# Side-chain substitutions in a minibinder against an IS66 Orf2 like protein

A tryptophan on a β-strand is the landmark of this site on a bacterial IS66 Orf2 like protein. Around it lie further strands, helices and loops, which a 79-residue minibinder is modelled to meet.

Target sequence: MLRMPATKVYLAPGVTDMRAGIDRLSMTVQGHLALDPFSGHLFVFCNRKRDALKVLYWDRNGFCLWHKRLEKHRFCWPEHAAEVMNITAQQLGWLLDGLTISPRGAHPNLVYKSLI

Starting binder: MIMEYVKREDGKVVERHELEIEEYGNRVKLRLRYKGEDGTERKSEFEIENYTYEKILEVLKNNAPEIYEFYKRFMDKRR

Co-folded model of the target and the binder:
């Protein structure tokens, strides 16, 4: 029996303190974003400096928190969004590699093939 | 890059898993940490030359199956 695996990716608007752990981020999803942190959807957060990014999601029996820090560059985070942004999985991949999430802004010196 | 997985049962943390991935040129280092409910802690490290996604998955599957599952599902969600 096939299930509908419509996992969505949401970018939280504004700035998030990267000292926030799973408990605080899940409360932010439920409170400020008015979304279900247990849905299995991915929730993405970025700090003011845009050098750190976290992805929170519920996976069966627990929360998973993925975080990445850039040494010299900044994530191309949509800074002026007033509300939660839904993006595609491809756009998430671009964002995590430090690329713009619009196709026109892809950087020629970044290798998209990175699996880390 | 650091991934954390915190398994809960009845609202209580029962397991904590951590994967750190560091890339050095054509090599990647995987650091795995585990903490169980009984206080058991385990640490391991692996290095893969000329790494591929498949090689990383194989190391995780053989050495940290719960990390393997959520890493793979996370990467699948990115596709």
């Amino acid at each position: 029996m096939l299930r509908m695996p419509a996992t969505k990716v949401y970018l939280a608007p504004g700035v998030t303190d990267m000292r926030a752990g799973i408990d605080r981020l899940s409360m932010t999803v439920q409170g400020h974003l008015a979304l279900d942190p247990f849905s299995g959807h991915l929730f993405v957060f970025c700090n003011r400096k845009r050098d750190a990014l976290k992805v929170l999601y519920w996976d069966r029996n627990g929360f998973c928190l993925w975080h990445k820090r850039l040494e010299k560059h900044r994530f191309c985070w949509p800074e002026h969004a007033a509300e939660v942004m839904n993006i595609t999985a491809q756009q998430l991949g671009w964002l995590l590699d430090g690329l713009t999430i619009s196709p026109r802004g892809a950087h020629p010196n970044l290798v998209y093939k990175s699996l880390i | 890059m650091i991934m954390e997985y915190v398994k809960r049962e009845d609202g209580k943390v029962v397991e904590r898993h951590e994967l750190e991935i560091e890339e050095y040129g054509n090599r990647v280092k995987l650091r795995l940490r585990y903490k169980g409910e009984d206080g058991t802690e385990r640490k391991s490290e692996f290095e893969i030359e000329n790494y591929t996604y498949e090689k990383i998955l194989e190391v995780l599957k053989n050495n940290a199956p719960e990390i393997y599952e959520f890493y793979k599902r996370f990467m699948d969600k990115r596709r």

Every structure and binding change here is computed, not measured. Each step is compared with the parent sequence, meaning the best design so far, and substitutions are always in the binder.

## Step 1: Y53F + E69S

Y53, in the binder's first helix, rests against target L115, while E69, in the second, grazes target R60. Would the Y53F + E69S variant bind less well than the parent sequence?

Result: Yes, it is predicted to bind less well and is dropped. No reliable pose emerges, so contacts cannot show which substitution is responsible.

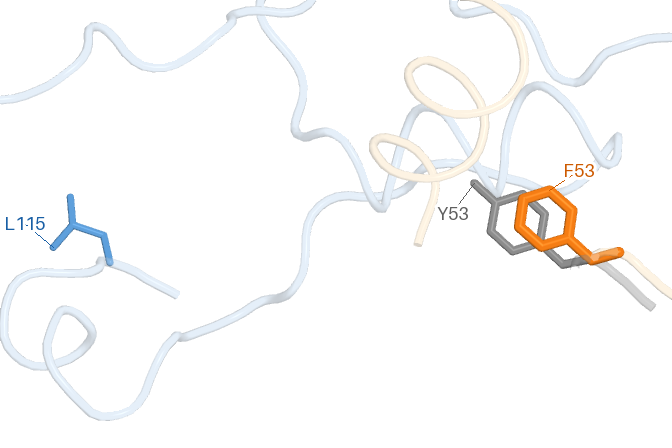
Y53F beside target L115, with the old side chain gray, the new one orange and the target blue. These views use one predicted model apiece and draw its polar contacts as dashes; the discussion ignores those that don't recur across predictions.

## Step 2: F70Y + F74Y

In the second helix, F70 touches target C64, and F74 sits among target V55, Y57, W66 and L96. Will F70Y + F74Y let the binder engage more strongly?

Result: No, predicted engagement is weaker, and the placement is uncertain. A hydroxyl may be costly to bury in the largely nonpolar patch around position 74, though F70Y could also contribute.

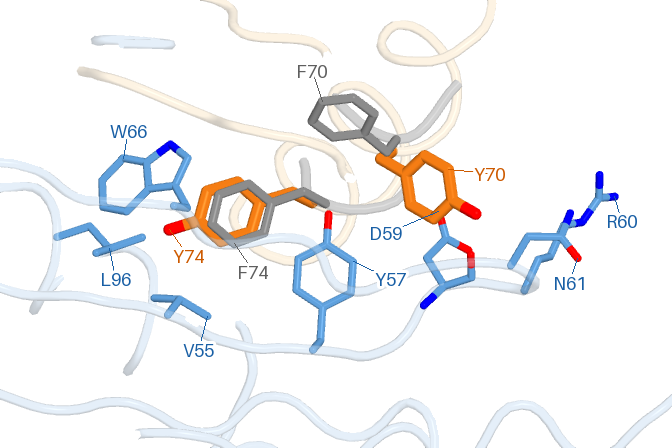
F70Y and F74Y laid onto the parent's pose, near target V55, Y57, D59, W66 and L96.

## Step 3: E4R + Y5Q

On the first strand, E4 shares a backbone hydrogen bond with target L65, and Y5 lies against target G62 and C64. Suppose E4R + Y5Q were introduced: what would happen to binding?

Result: It is expected to weaken. The variant has no dependable pose, so loss of the Y5 ring is only one possible cause.

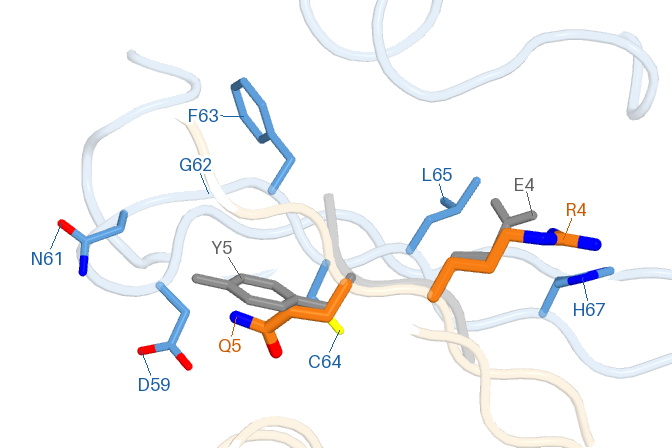
E4R and Y5Q overlaid on the parent's pose, beside target G62, C64 and L65.

## Step 4: F74V + K77F

F74 occupies the patch around target W66, and K77, a helical turn later, touches target L42. Does F74V + K77F sacrifice binding strength?

Result: Yes, predicted strength falls, and the starting design remains the parent. The pose is unresolved, but a ring at 77 apparently cannot make up for one removed from 74.

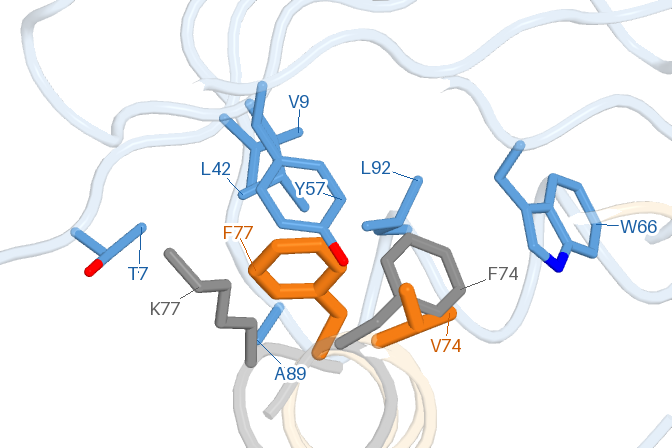
F74V and K77F placed on the parent's pose, near target L42, Y57, W66 and L92.

## Step 5: V6W + R79Q

V6, on the first strand, touches target I22 and pairs with the backbone of target F63. The terminal R79 has no lasting contact. Does V6W + R79Q bind more tightly than the parent sequence?

Result: Yes, it is predicted to bind more tightly and becomes the parent. W6 keeps both contacts, and Q79 stays free. The larger side chain may cover I22 better, but the two effects are not separated.

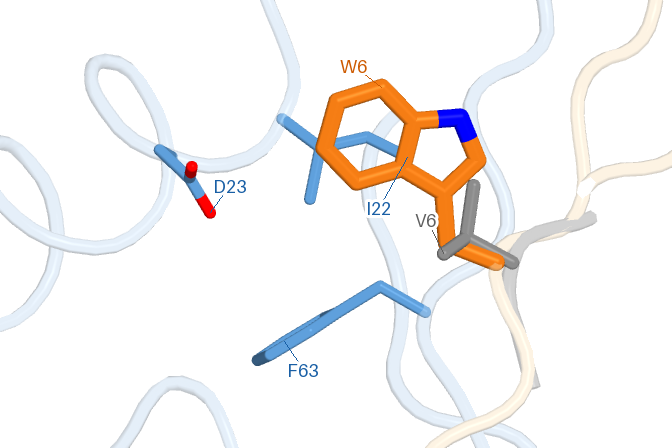
V6W beside target I22, D23 and F63.

## Step 6: R78V

R78, at the end of the second helix, leans on target L96 and forms a salt bridge with target D97. Would the R78V variant bind less well?

Result: No, it is predicted to bind far better and is carried forward. V78 meets target L92 and L96, suggesting that a compact hydrophobic group suits this helix better than a long charged one. The binder also shifts: E23 and Y51 reach target I101, and Y5 hydrogen-bonds to the backbone of target D59, while F70 leaves target C64. This repositioning may supply part of the gain.

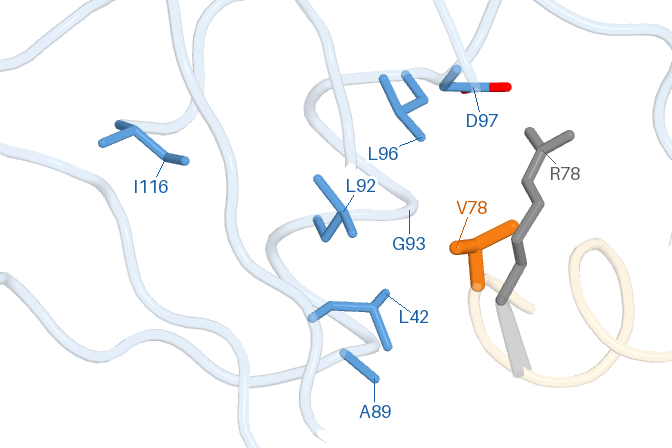
R78V near target L92, G93, L96 and D97.

## Step 7: Y5F + K77L

Y5 now hydrogen-bonds to the target backbone at D59, N61 and G62, and K77 lies on target Y57. Will Y5F + K77L strengthen engagement?

Result: No, modelled binding is about the same, so the parent stays. F5 loses the hydrogen bonds but still covers target G62, F63 and C64, while L77 meets target L42 and A89 in a shifted pose. New nonpolar packing may offset the losses.

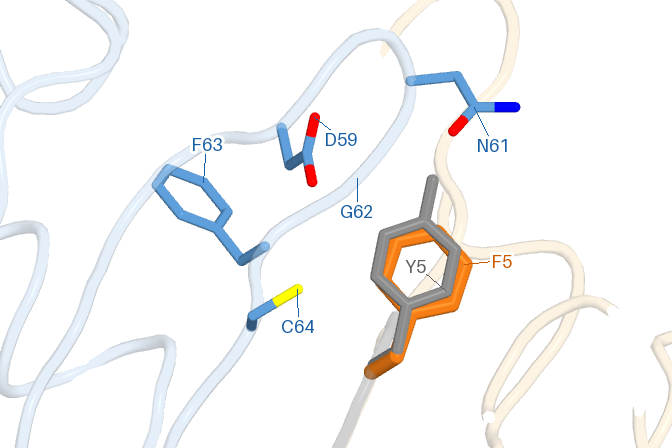
Y5F with target D59, N61, G62, F63 and C64.

## Step 8: K77R

K77 rests against Y57 on a target strand. What would happen to binding if K77R, which keeps the positive charge, were introduced?

Result: It is predicted to weaken. R77 still touches Y57, but binder Y5 loses its bond to target D59. The broader arginine tip may disturb the fit, although local contacts offer no clear explanation.

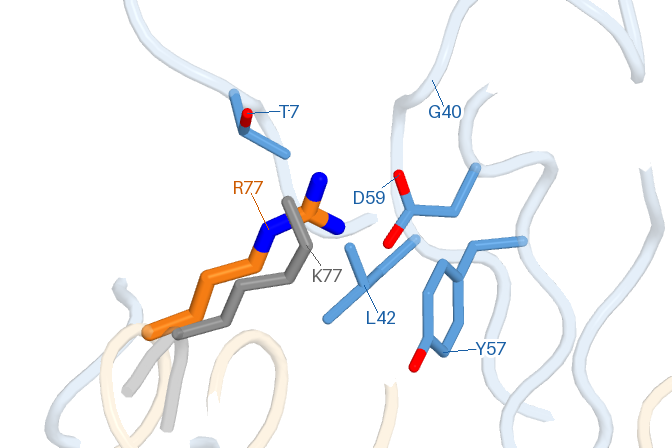
K77R near target L42, Y57 and D59.

## Step 9: Y53G

Y53 now brushes the target loop at I101, S102 and P103. Does Y53G cost binding strength?

Result: Yes, the predicted loss is large. G53 has no steady contact, the pose moves, and binder Y5 loses bonds to target D59 and G62. Glycine may destabilize the first helix or remove support for the fold, which would explain why so light a contact matters.

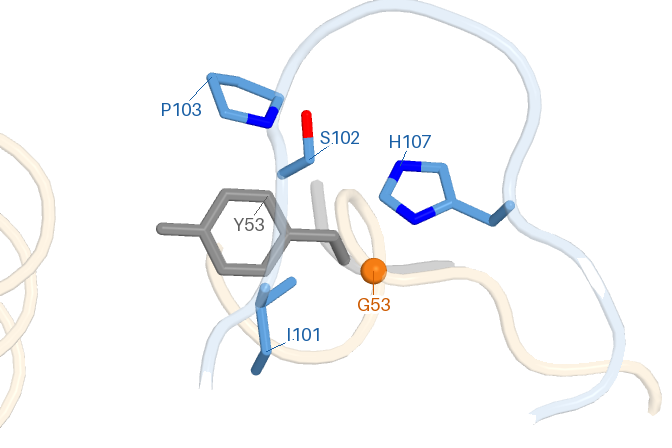
Y53G beside target I101, S102, P103 and H107.

## Step 10: Y53M + I56Y

Y53 skims that loop, and its helical neighbor I56 presses on target I101. Does Y53M + I56Y bind more tightly than the parent sequence?

Result: No, computed binding is far weaker. Neither new residue keeps a steady target contact, and binder E23 also leaves I101. The original side-chain shapes probably help seat this helix against the loop.

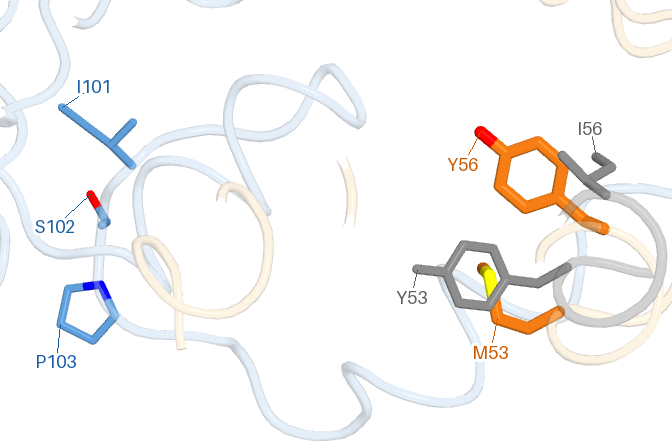
Y53M and I56Y with target I101, S102 and P103.

## Step 11: W6Y + Y53F

W6 lies against target I22, while Y53 lightly touches target I101 through P103. Would W6Y + Y53F, with both positions still aromatic, bind less well?

Result: Yes, far less well in the prediction. Y6 retains the contacts of W6, F53 grazes only I101, and binder V78 parts from target L96. Aromatic character alone seems insufficient at one or both positions.

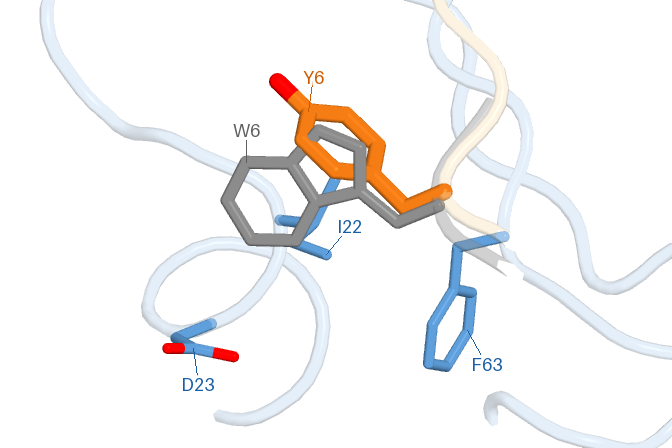
W6Y beside target I22, D23 and F63.

## Step 12: M1V

M1 opens the first strand and touches target W66. Will M1V let the binder engage more strongly?

Result: No, it is modelled to engage less strongly, even though V1 touches both W66 and target K68. Flexible methionine may fit the tryptophan ring better than short, branched valine does.

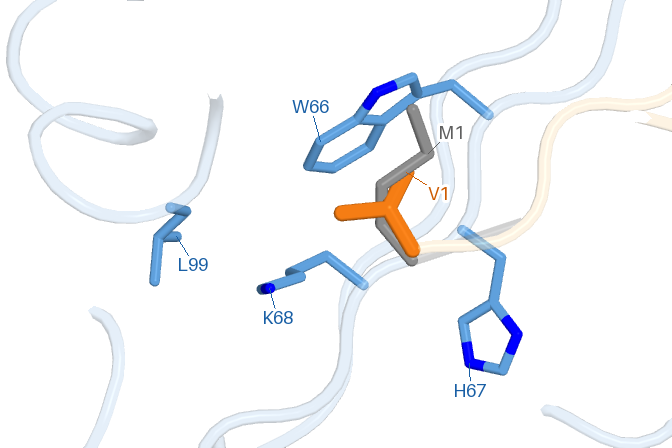
M1V near target W66, H67 and K68.

## Step 13: K7G + I56L

K7, on the first strand, lies against target N61, and I56 meets target I101. Suppose K7G + I56L were introduced: how would binding respond?

Result: It is expected to weaken greatly. L56 still reaches I101, but G7 only brushes target N61 and G62. Glycine may loosen the strand, though a cost from leucine cannot be excluded.

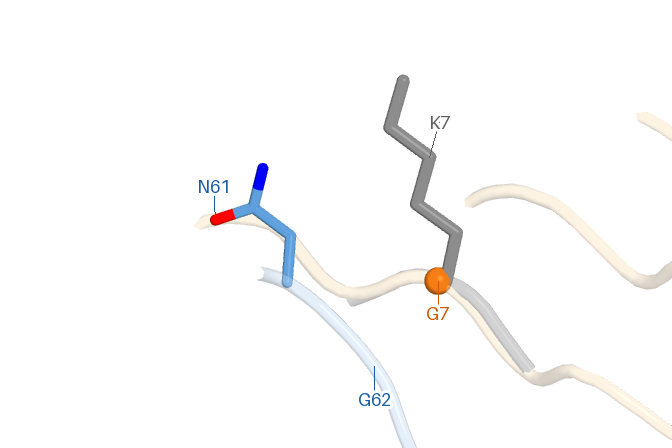
K7G beside target N61 and G62.

## Step 14: E4I + F74R

E4 pairs with the backbone of target L65, and F74 nestles against target V55, Y57 and W66. Does E4I + F74R sacrifice binding strength?

Result: Yes, predicted strength drops sharply, with no trustworthy pose. Placing a charge in the nonpolar patch around position 74 is the likelier cause.

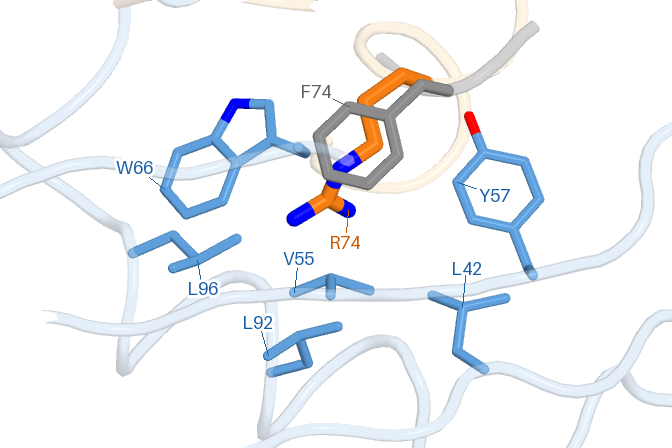
F74R laid onto the parent's pose, among target V55, Y57, W66 and L96.

## Step 15: Y51A + R73K

The binder's loop residue Y51 touches target I101. R73, in the second helix, forms a salt bridge with target D59 and lies against the like-charged target R60. Does Y51A + R73K bind more tightly?

Result: No, predicted binding is far weaker. A51 leaves I101, while K73 keeps the salt bridge and nearby like charge but loses the packing against R60. Either lost contact could matter.

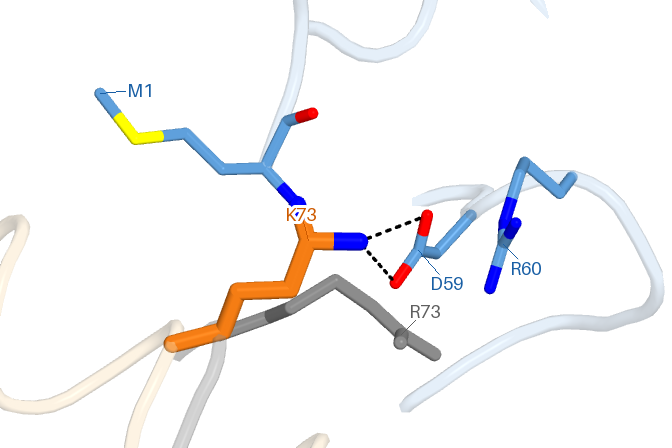
R73K near target D59 and R60.

## Step 16: I2N + K7N

On the first strand, I2 meets target H67 through both side chain and backbone, and K7 touches target N61. Would I2N + K7N bind less well than the parent sequence?

Result: Yes, it is computed to bind far less well. N2 keeps only the backbone bond, and N7 scarcely reaches N61. Asparagine, short and poorly suited to strands, may undermine both packing and strand shape.

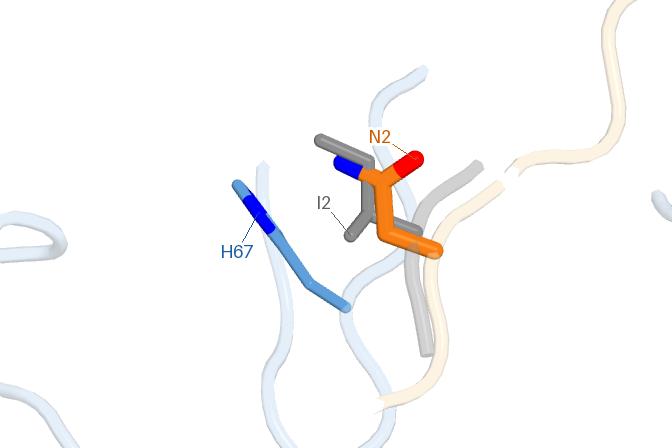
I2N beside target H67.

## Step 17: W6V + V28M

W6 contacts target I22 and F63, while V28, on the third strand, grazes target I101. Will W6V + V28M give stronger engagement?

Result: No, predicted engagement is far weaker. V6 keeps the same partners, but binder M28, E23 and Y51 all lack steady contact with I101. Reduced coverage of I22 or crowding by methionine could be responsible.

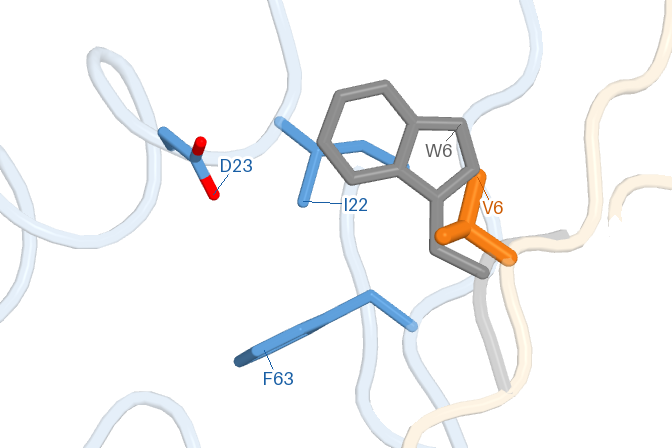
W6V with target I22, D23 and F63.

## Step 18: E4I + W6Q

E4 holds target L65 through the backbone alone, and W6 touches target I22 while pairing with target F63. What would happen to binding with E4I + W6Q?

Result: It is predicted to improve, and both substitutions are kept. I4 adds side-chain packing against L65, Q6 preserves the contacts of W6, and binder R8 gains a salt bridge with target D23. That bridge also appears in much poorer variants, so strand-favoring isoleucine beside a leucine is a more plausible explanation, though neither substitution is tested alone.

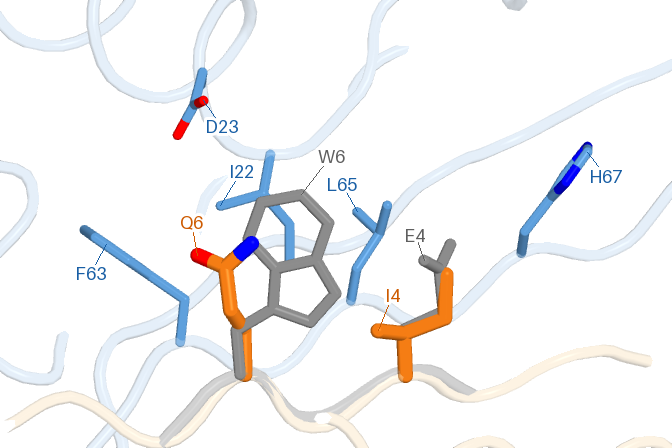
E4I and W6Q with target I22, D23, F63, L65 and H67.

## The design with E4I + V6Q + R78V + R79Q

The best design overall comes from step 18 and is predicted to bind far better than the start, with a confidently modelled interface.

Final binder: MIMIYQKREDGKVVERHELEIEEYGNRVKLRLRYKGEDGTERKSEFEIENYTYEKILEVLKNNAPEIYEFYKRFMDKVQ

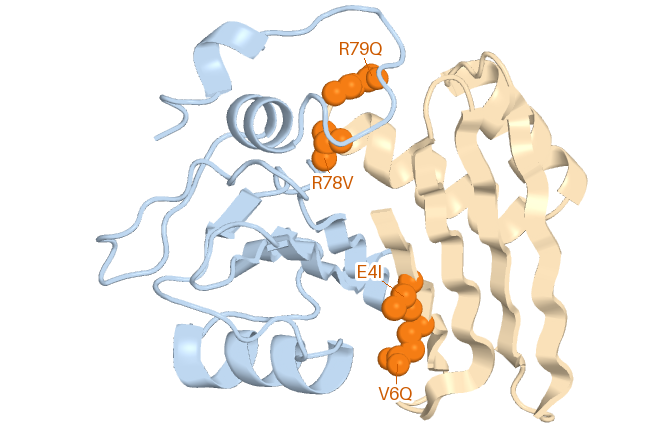
The whole final complex, with the target pale blue, the binder pale orange and side chains that differ from the start as orange spheres.

## What does this target want from a binder?

The predictions favor a binder strand whose positions 2, 4, 6 and 8 pair with the backbone of target H67, L65, F63 and N61. Along it, they favor methionine at 1, isoleucine at 2 and 4, an aromatic ring at 5 and lysine at 7. Position 6 accepts tryptophan or glutamine in the combinations tried. Most of these preferences rest on paired substitutions and remain tentative.

On the second helix, they favor phenylalanine at 74 against target Y57 and W66, and a compact hydrophobic residue at 78 against target L92 and L96, the clearest isolated gain. Binder R73 is best kept beside target D59, and binder Y51, Y53 and I56 near the target's I101 loop.

They argue against polar or smaller replacements at 74, arginine at 77 or 78, glycine at 53, and glycine or asparagine in the pairing strand. Even conservative swaps can lower predicted binding while leaving local contacts intact.